The target was CheW from Acetivibrio, a bacterial chemotaxis coupling protein, and the binder was an antibody Fv.

Target sequence, possibly a single domain: MSQQYVIFKLNDKYFGVNIAHVMEIIWPQKVFKVPDTPPYVEGLINVRGKVFALLNLKEKFRLPDTKVMDEEAKMIIVMINSKTLAFMVDVVEEIISIEDEEIVAVSDSSLSHCKKYLKGTAKFGDRSILLIDFEPILNETQK

Starting heavy and light chains: VH: DVQLQESGPSLVKPSQTLSLTCSVTGDSVTNDDWSWIRKFPGNRLEYMGYVFQDGRTYYNPSLKSRISITRDTSKNQYYLDLNSVTTEDTATYYCANVSGEYWGQGTLVTVSA VL: DIVLTQSPATLSVTPGNSVSLSCRASQSVYIMLHWYQQKSHESPRLLIKFTKVRLSGIPSRFSGSGSGTDFTLSINSVETEDFGMYFCQQSVRLHMTFGGGTKLEIK

Folding the sequences together gives this model.
Amino acid sequence: MSQQYVIFKLNDKYFGVNIAHVMEIIWPQKVFKVPDTPPYVEGLINVRGKVFALLNLKEKFRLPDTKVMDEEAKMIIVMINSKTLAFMVDVVEEIISIEDEEIVAVSDSSLSHCKKYLKGTAKFGDRSILLIDFEPILNETQK
Amino acid sequence: DVQLQESGPSLVKPSQTLSLTCSVTGDSVTNDDWSWIRKFPGNRLEYMGYVFQDGRTYYNPSLKSRISITRDTSKNQYYLDLNSVTTEDTATYYCANVSGEYWGQGTLVTVSA
Amino acid sequence: DIVLTQSPATLSVTPGNSVSLSCRASQSVYIMLHWYQQKSHESPRLLIKFTKVRLSGIPSRFSGSGSGTDFTLSINSVETEDFGMYFCQQSVRLHMTFGGGTKLEIK
């Protein structure tokens, strides 16, 4: 079975999220800080009257936090089972189709700390794409 | 059920200020990003600028010295002011939210001596 | 400014036939390319966002494709209600722009 994924970058790494879970792709919004949240929670954003938690995925995945103030940066809002979150990405690249059989388990030991957030990896051309499963992240942040 | 309605003059003299109002019903004007768009004779569409939820504005560089977009939360309206108009500003003016899901009906503004 | 060039300027089609409308960007807009329809005496109507995501209520005969600089709106089996103007629009940067439009008319 083939599914479509929105491909985006965090630093030099390629990630994908199933397009069926994407609500919005928007320009960076004003962030309202909330005290006493985990370090990977940037705050809240308000989009058309609805409030979303904004996560720092670079922090969550222990990636270098390079602050790129590029006009191409976006926020992506995802929804799974009525739970929502948002996150900043450096650029949204493309939408590609990936067959379920092309997805292989993450075997790289350097990624062991975020393996439960990854559906797996897939190749697209010369690129290795880390496919994110947002459901575990949503369950951790929606208390 | 969000509805937008433009109002204002249909005729403006050159060198004057064009002032338009967009009335928003069905949601608060603070709950979205709002734009002004115009369509010239010949079907060319142009974004003029936006007012964001947080009150920041963005203006098309070609209009930057002449344009102001403001809003009034108590009236649930946002506004366009375009200074020093010429006949080249003759167009149909639309208000719309930035995502493009809601549009007003449009109002034709003619700039003529 | 990101310039969007639509072709052809006018497209005449017999209802029941399929058409493709082209939009080319002067630089990459990635997937941030959207399609609007505007019929006579109406406001623009958003059909497709993010290259290929149809809005609710848009018939499945409309589809979008492309990425980067080359994009296509396809209408499979054109119906008489489909004629009018079609515009592409990009939102990759704050200075959003429209294409010049394609007029779809019934042959």

The site consisted mostly of strands and loops. On the target, Trp27 lay between the two antibody chains, Asn46, Arg48 and Gly49 faced the heavy chain, and Ile25, Glu71, Glu72, Lys74 and the strand from Val91 to Ile95 faced the light chain. Numbering runs sequentially along each chain, following no antibody scheme.

All structures here were modeled, so every effect on binding is a prediction, not a measurement. Each variant was built on the incumbent, the best design up to that point, and compared with it.

## Light S91P and R93S

With light S91P and R93S, predicted affinity was far lower than the incumbent's. In CDR-L3, Ser91 had hydrogen-bonded through its backbone to target Trp27, and Arg93 had formed salt bridges with target Glu71 and Glu72. The variant could not be placed reliably. Proline constrains the backbone and serine removes the charge, so either might have contributed.

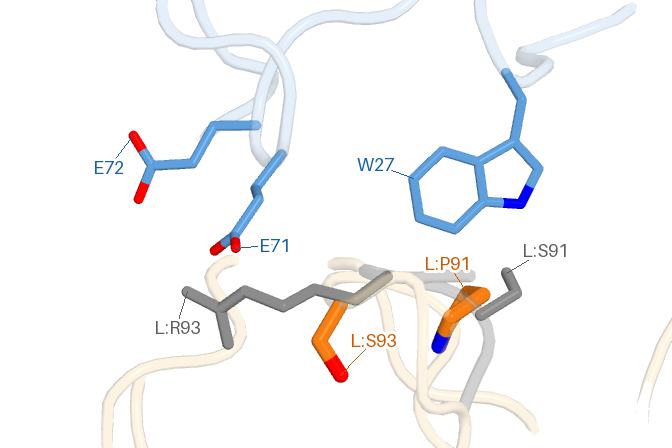
Light S91P and R93S near target Trp27, Glu71 and Glu72, with old side chains gray, new ones orange and target residues blue. The close-ups each come from a single predicted structure, whose polar contacts are dashed; the description keeps to bonds found in a majority of the models.

## Heavy F52I and Q53L

Heavy F52I and Q53L seemed to hurt predicted binding. In CDR-H2, Phe52 had rested against target Trp27, while Gln53 had hydrogen-bonded to target Asn46 and the Arg48 backbone. No dependable complex emerged. Aliphatic side chains offer neither a ring nor hydrogen bonds, though the two losses could not be separated.

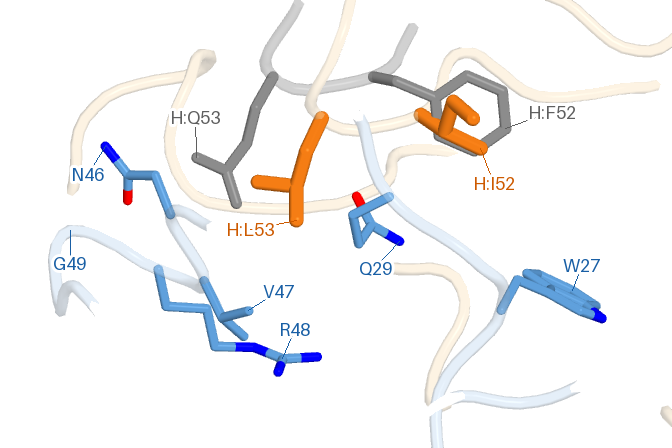
Heavy F52I and Q53L with target Trp27, Gln29 and Asn46 through Gly49.

## Heavy N97E and light I31F

Once the binder took on heavy N97E and light I31F, its expected engagement was severely impaired. Heavy Asn97, in CDR-H3, had made no persistent target contact; light Ile31, in CDR-L1, had nestled against target Val92, Glu94 and Ile95. The new binding geometry was uncertain, leaving both added charge and added bulk under suspicion.

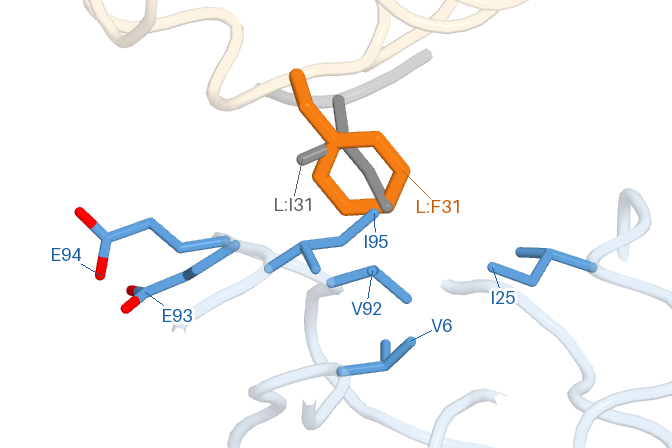
Light I31F with target Val6, Ile25 and Val92 through Ile95.

## Light L94M

Carrying light L94M, the binder formed a stronger modeled interaction than the incumbent, and the edit was kept. Leucine and methionine both touched target Trp27 from CDR-L3, so the contacts alone did not explain the gain. Methionine's flexible, sulfur-containing side chain may have fitted the indole ring better.

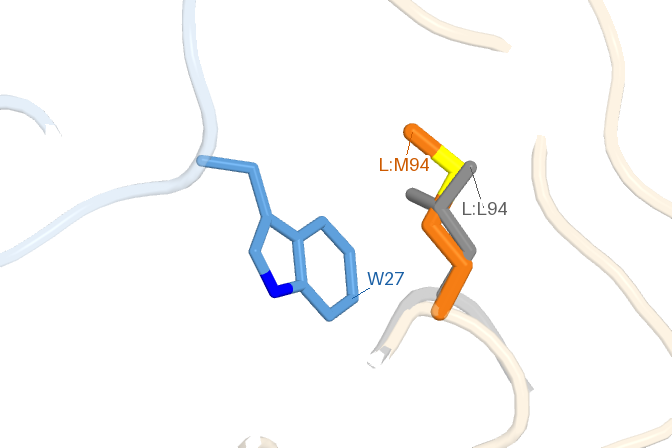
Light L94M beside target Trp27.

## Light F50V and V92W

The variant with light F50V and V92W had lower predicted affinity. In CDR-L2, Phe50 had leaned on target Ile25, whereas valine only grazed Ile25 and Ile95. In CDR-L3, Trp92 kept valine's backbone hydrogen bond to target Lys74 and added packing against Glu72 and Lys74. However, light Tyr30 lost target Glu72 and light Met32 lost Lys74, suggesting that the large ring displaced its neighbors.

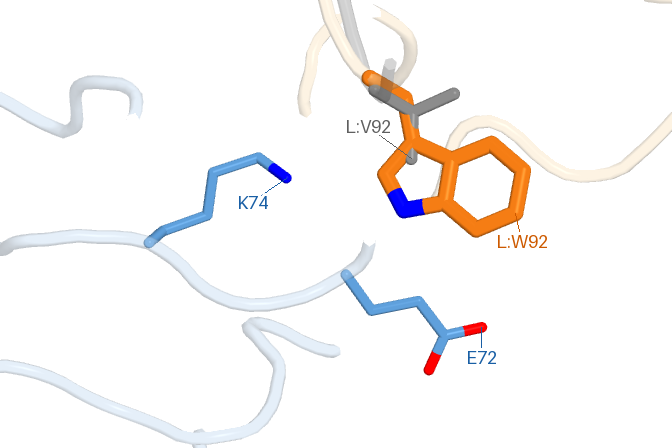
Light V92W with target Glu72 and Lys74.

## Light K52G

Light K52G appeared to weaken computed binding. Lys52, in CDR-L2, had lain against target Ile95, and glycine made no lasting contact. The lysine's hydrocarbon stem had probably provided useful cover for that hydrophobic residue.

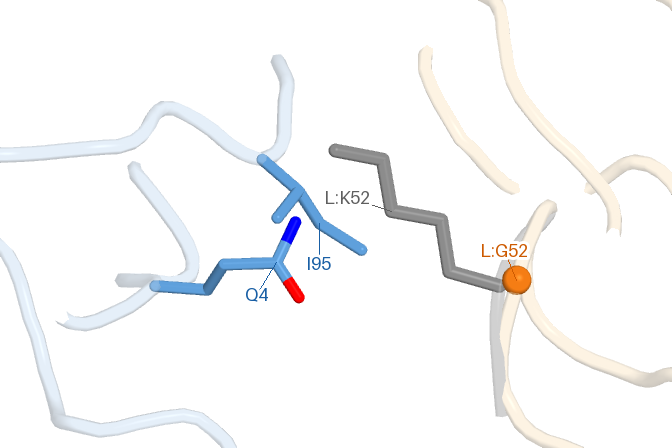
Light K52G near target Gln4 and Ile95.

## Light V92W

With light V92W alone, engagement was predicted to be greatly impaired. Valine had hydrogen-bonded through its backbone to target Lys74; tryptophan yielded no trustworthy placement. This supported the idea that the position had little room, although why the earlier pairing with F50V did less harm remained unclear.

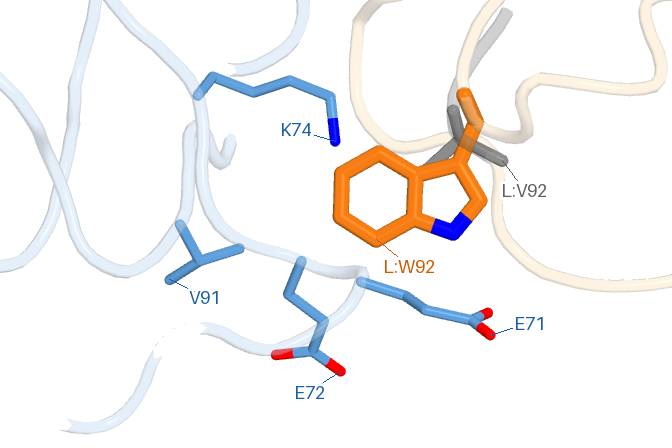
Light V92W with target Glu71, Glu72, Lys74 and Val91.

## Light I31E

Bearing light I31E, the binder made a weaker modeled interaction. Glutamate hydrogen-bonded with the backbone of target Glu93 and Ile95, but gave up isoleucine's packing against Val92 and Ile95 and brought like charge close to Glu94. Heavy Asp54 and Arg56 gained hydrogen bonds to the target backbone, while other contacts, including light Tyr30's bond to target Glu72, disappeared. Repulsion and lost hydrophobic contact probably outweighed the new bonds.

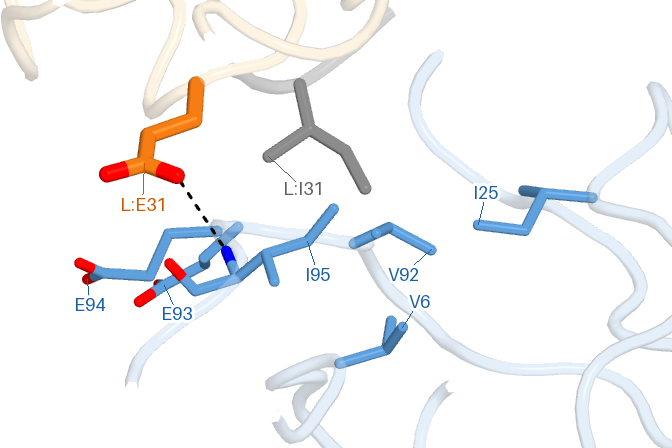
Light I31E with target Val6, Ile25 and Val92 through Ile95.

## Heavy D33M and light K52Q

For heavy D33M with light K52Q, predicted affinity was higher, and both edits were carried forward. In CDR-H1, Asp33 had lacked stable target contact, and methionine merely brushed target Trp27 and Gln29. Light Gln52 retained lysine's contact with target Ile95, reached Ile19 and hydrogen-bonded to Gln4, plausibly suiting this partly polar, partly hydrophobic patch.

Elsewhere, light Lys49 gained a salt bridge with target Glu24, and heavy Asn31 and Gln53 gained hydrogen bonds to target Gly49 and Gln29, respectively. Neither edit could be credited alone.

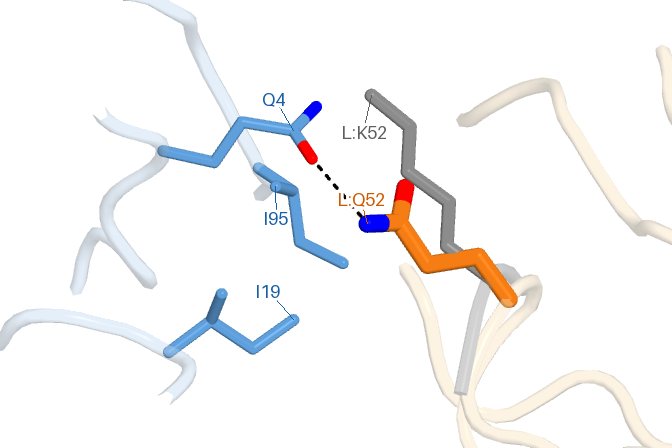
Light K52Q with target Gln4, Ile19 and Ile95.

## Heavy D32E

Heavy D32E seemed neutral for predicted binding and was not retained. Glutamate preserved this CDR-H1 position's contact with target Arg48 and added a salt bridge, while heavy Ser99 gained a hydrogen bond to the same arginine. The cost of shedding water and ordering flexible side chains may have canceled the benefit.

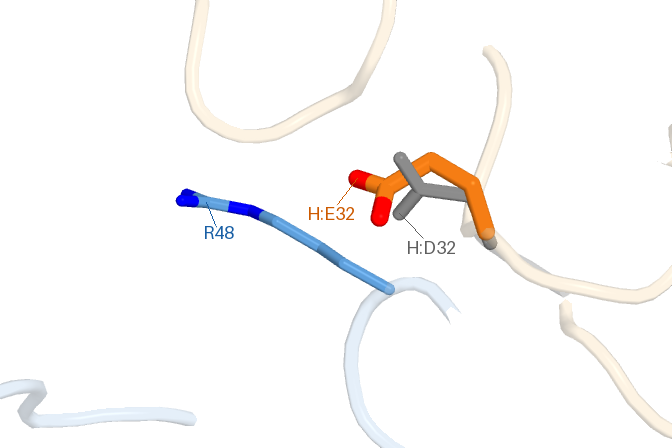
Heavy D32E beside target Arg48.

## Light I31F

When the binder took on light I31F alone, its expected engagement was sharply impaired. Phenylalanine kept isoleucine's contacts and extended to target Val6, Ile25 and Glu93. Yet light Lys49 and Phe50 lost target Glu24, and light Gln52 lost target Ile19. The ring may have pushed the neighboring loop away, so more local contact did not mean a better overall fit.

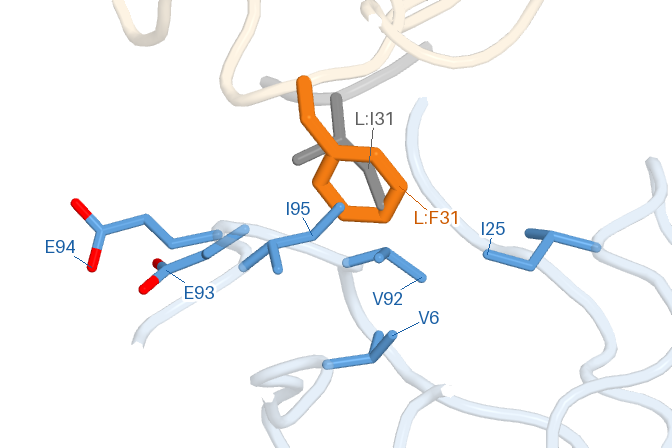
Light I31F among target Val6, Ile25 and Val92 through Ile95.

## Heavy V98I and light I31L

Carrying heavy V98I and light I31L, the binder roughly matched the incumbent's modeled interaction, and neither edit was kept. In CDR-H3, Ile98 touched target Trp27 as valine had. Light Leu31 held target Val92 and Glu94, trading Ile95 for packing and a backbone hydrogen bond with Glu93. Heavy Asn31 shifted from target Gly49 to Arg48, and heavy Tyr50 left Trp27. These conservative edits apparently exchanged contacts of similar worth.

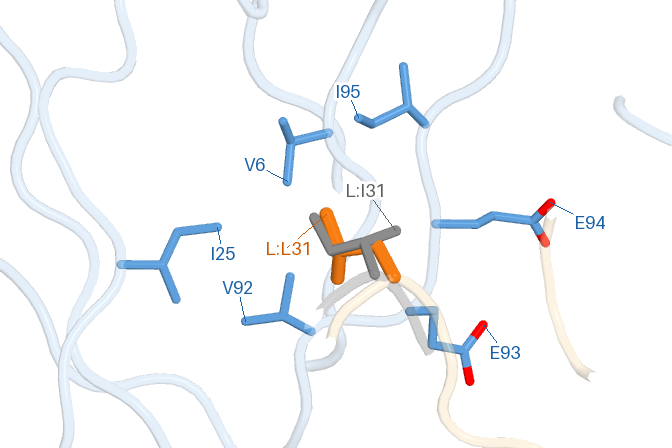
Light I31L with target Val6, Ile25 and Val92 through Ile95.

## Light M94K and H95P

The light M94K and H95P variant had lower computed affinity. Lys94 still met target Trp27 and added a backbone hydrogen bond to Glu71, while neither histidine nor proline at 95 steadily engaged the target. Heavy Asn31 gained contact with target Arg48, but heavy Gln53 lost its bond to Gln29. Lysine may have suited the ring less well, or proline may have strained CDR-L3.

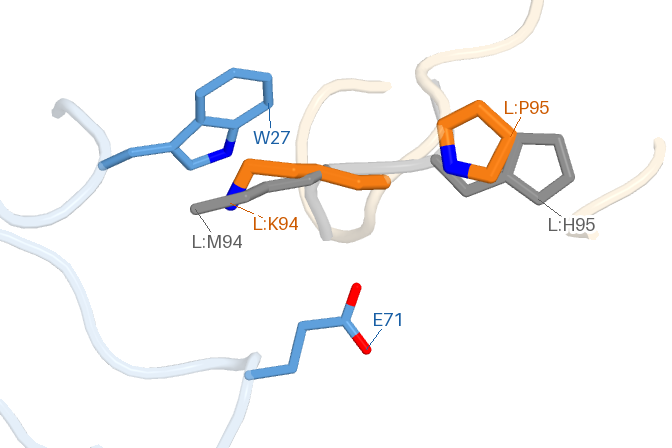
Light M94K and H95P with target Trp27 and Glu71.

## Heavy F52L and light I31R

Heavy F52L and light I31R seemed to hurt predicted binding badly. Heavy Phe52's ring had met target Trp27, and light Ile31 had fitted against target Val92, Glu94 and Ile95. The variant's position could not be established. Arginine might have been too large despite the nearby acids, and the missing ring might also have mattered.

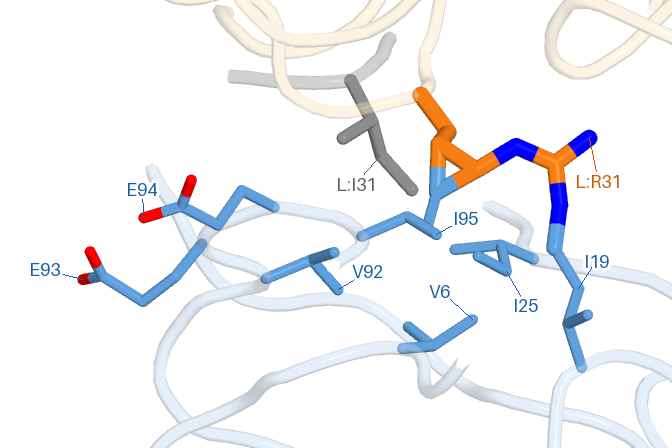
Light I31R with target Val6, Ile19, Ile25 and Val92 through Ile95.

## Heavy S99E and light Y30L

With heavy S99E and light Y30L, engagement was expected to be severely impaired. Heavy Ser99, in CDR-H3, had only skimmed target Arg48. Light Tyr30, in CDR-L1, had hydrogen-bonded to target Glu72 and lain along Val91 to Glu93. No convincing complex resulted. Leucine could not have supplied that hydrogen bond, but the added glutamate might have been equally responsible.

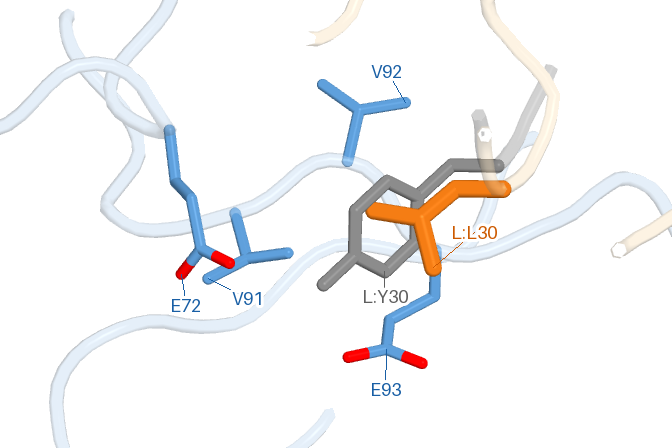
Light Y30L with target Glu72, Val91, Val92 and Glu93.

## Light Y30R and R93Y

Bearing light Y30R and R93Y, the binder formed a stronger predicted interaction, and both edits were kept. Arg30 replaced tyrosine's hydrogen bond with salt bridges to target Glu72 and Glu93, still touching Val91 but no longer Val92. Light Tyr93 surrendered arginine's salt bridges to target Glu71 and Glu72 while continuing to rest against both. The positive charge may have been better placed at 30, although only the pair was tested.

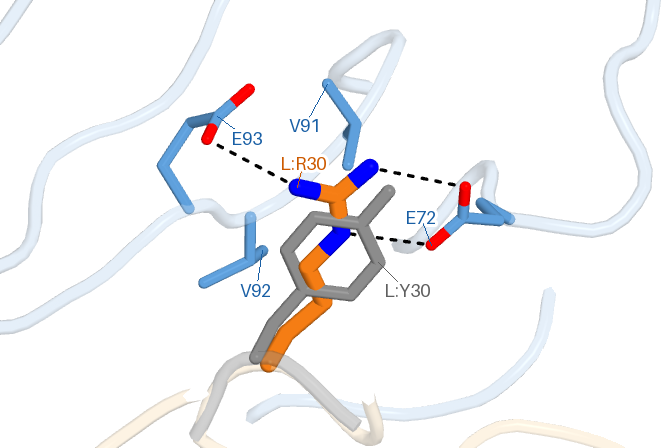
Light Y30R with target Glu72, Val91, Val92 and Glu93.

## The resulting design

This last variant was the best overall, combining heavy D33M with light Y30R, K52Q, R93Y and L94M. Its interface was modeled with confidence, and its predicted binding far exceeded that of the starting design.

Final sequences: VH: DVQLQESGPSLVKPSQTLSLTCSVTGDSVTNDMWSWIRKFPGNRLEYMGYVFQDGRTYYNPSLKSRISITRDTSKNQYYLDLNSVTTEDTATYYCANVSGEYWGQGTLVTVSA VL: DIVLTQSPATLSVTPGNSVSLSCRASQSVRIMLHWYQQKSHESPRLLIKFTQVRLSGIPSRFSGSGSGTDFTLSINSVETEDFGMYFCQQSVYMHMTFGGGTKLEIK

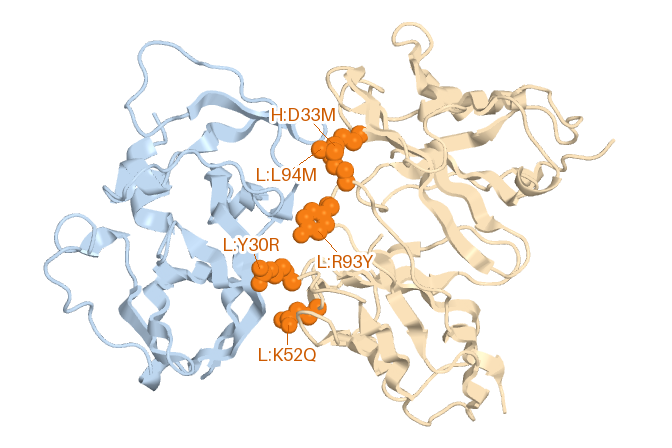
The whole final complex, with the target pale blue, the binder pale orange and side chains that differ from the start as orange spheres.

## What the target wanted

The predictions favored hydrophobic and aromatic side chains around target Trp27, supplied by heavy Tyr50 and Val98 and light Met94 and Met96, with methionine preferred to leucine at light 94. Along the target's Val92 to Ile95 strand, they favored a medium aliphatic residue at light 31, while light Met32 and Phe50 covered target Ile25. Light 52 needed enough length to reach target Ile95, and the best design used glutamine, which also bonded to Gln4.

The target's acidic patch was best met by light Arg30, bridging Glu72 and Glu93, together with light Tyr93. Light Lys49 paired with target Glu24, and the backbones of light Ser91 and Val92 bonded to target Trp27 and Lys74. Heavy Asn31, Asp32 and Gln53 provided polar partners for the target's Asn46 to Gly49 segment, where an extra salt bridge brought no predicted gain.

The predictions argued against phenylalanine or glutamate at light 31, tryptophan at light 92 and glycine at light 52. With less certainty, because these edits came only in pairs, they also disfavored prolines in CDR-L3, aliphatic replacements for heavy Phe52, heavy Gln53 or light Tyr30, and added glutamates in CDR-H3.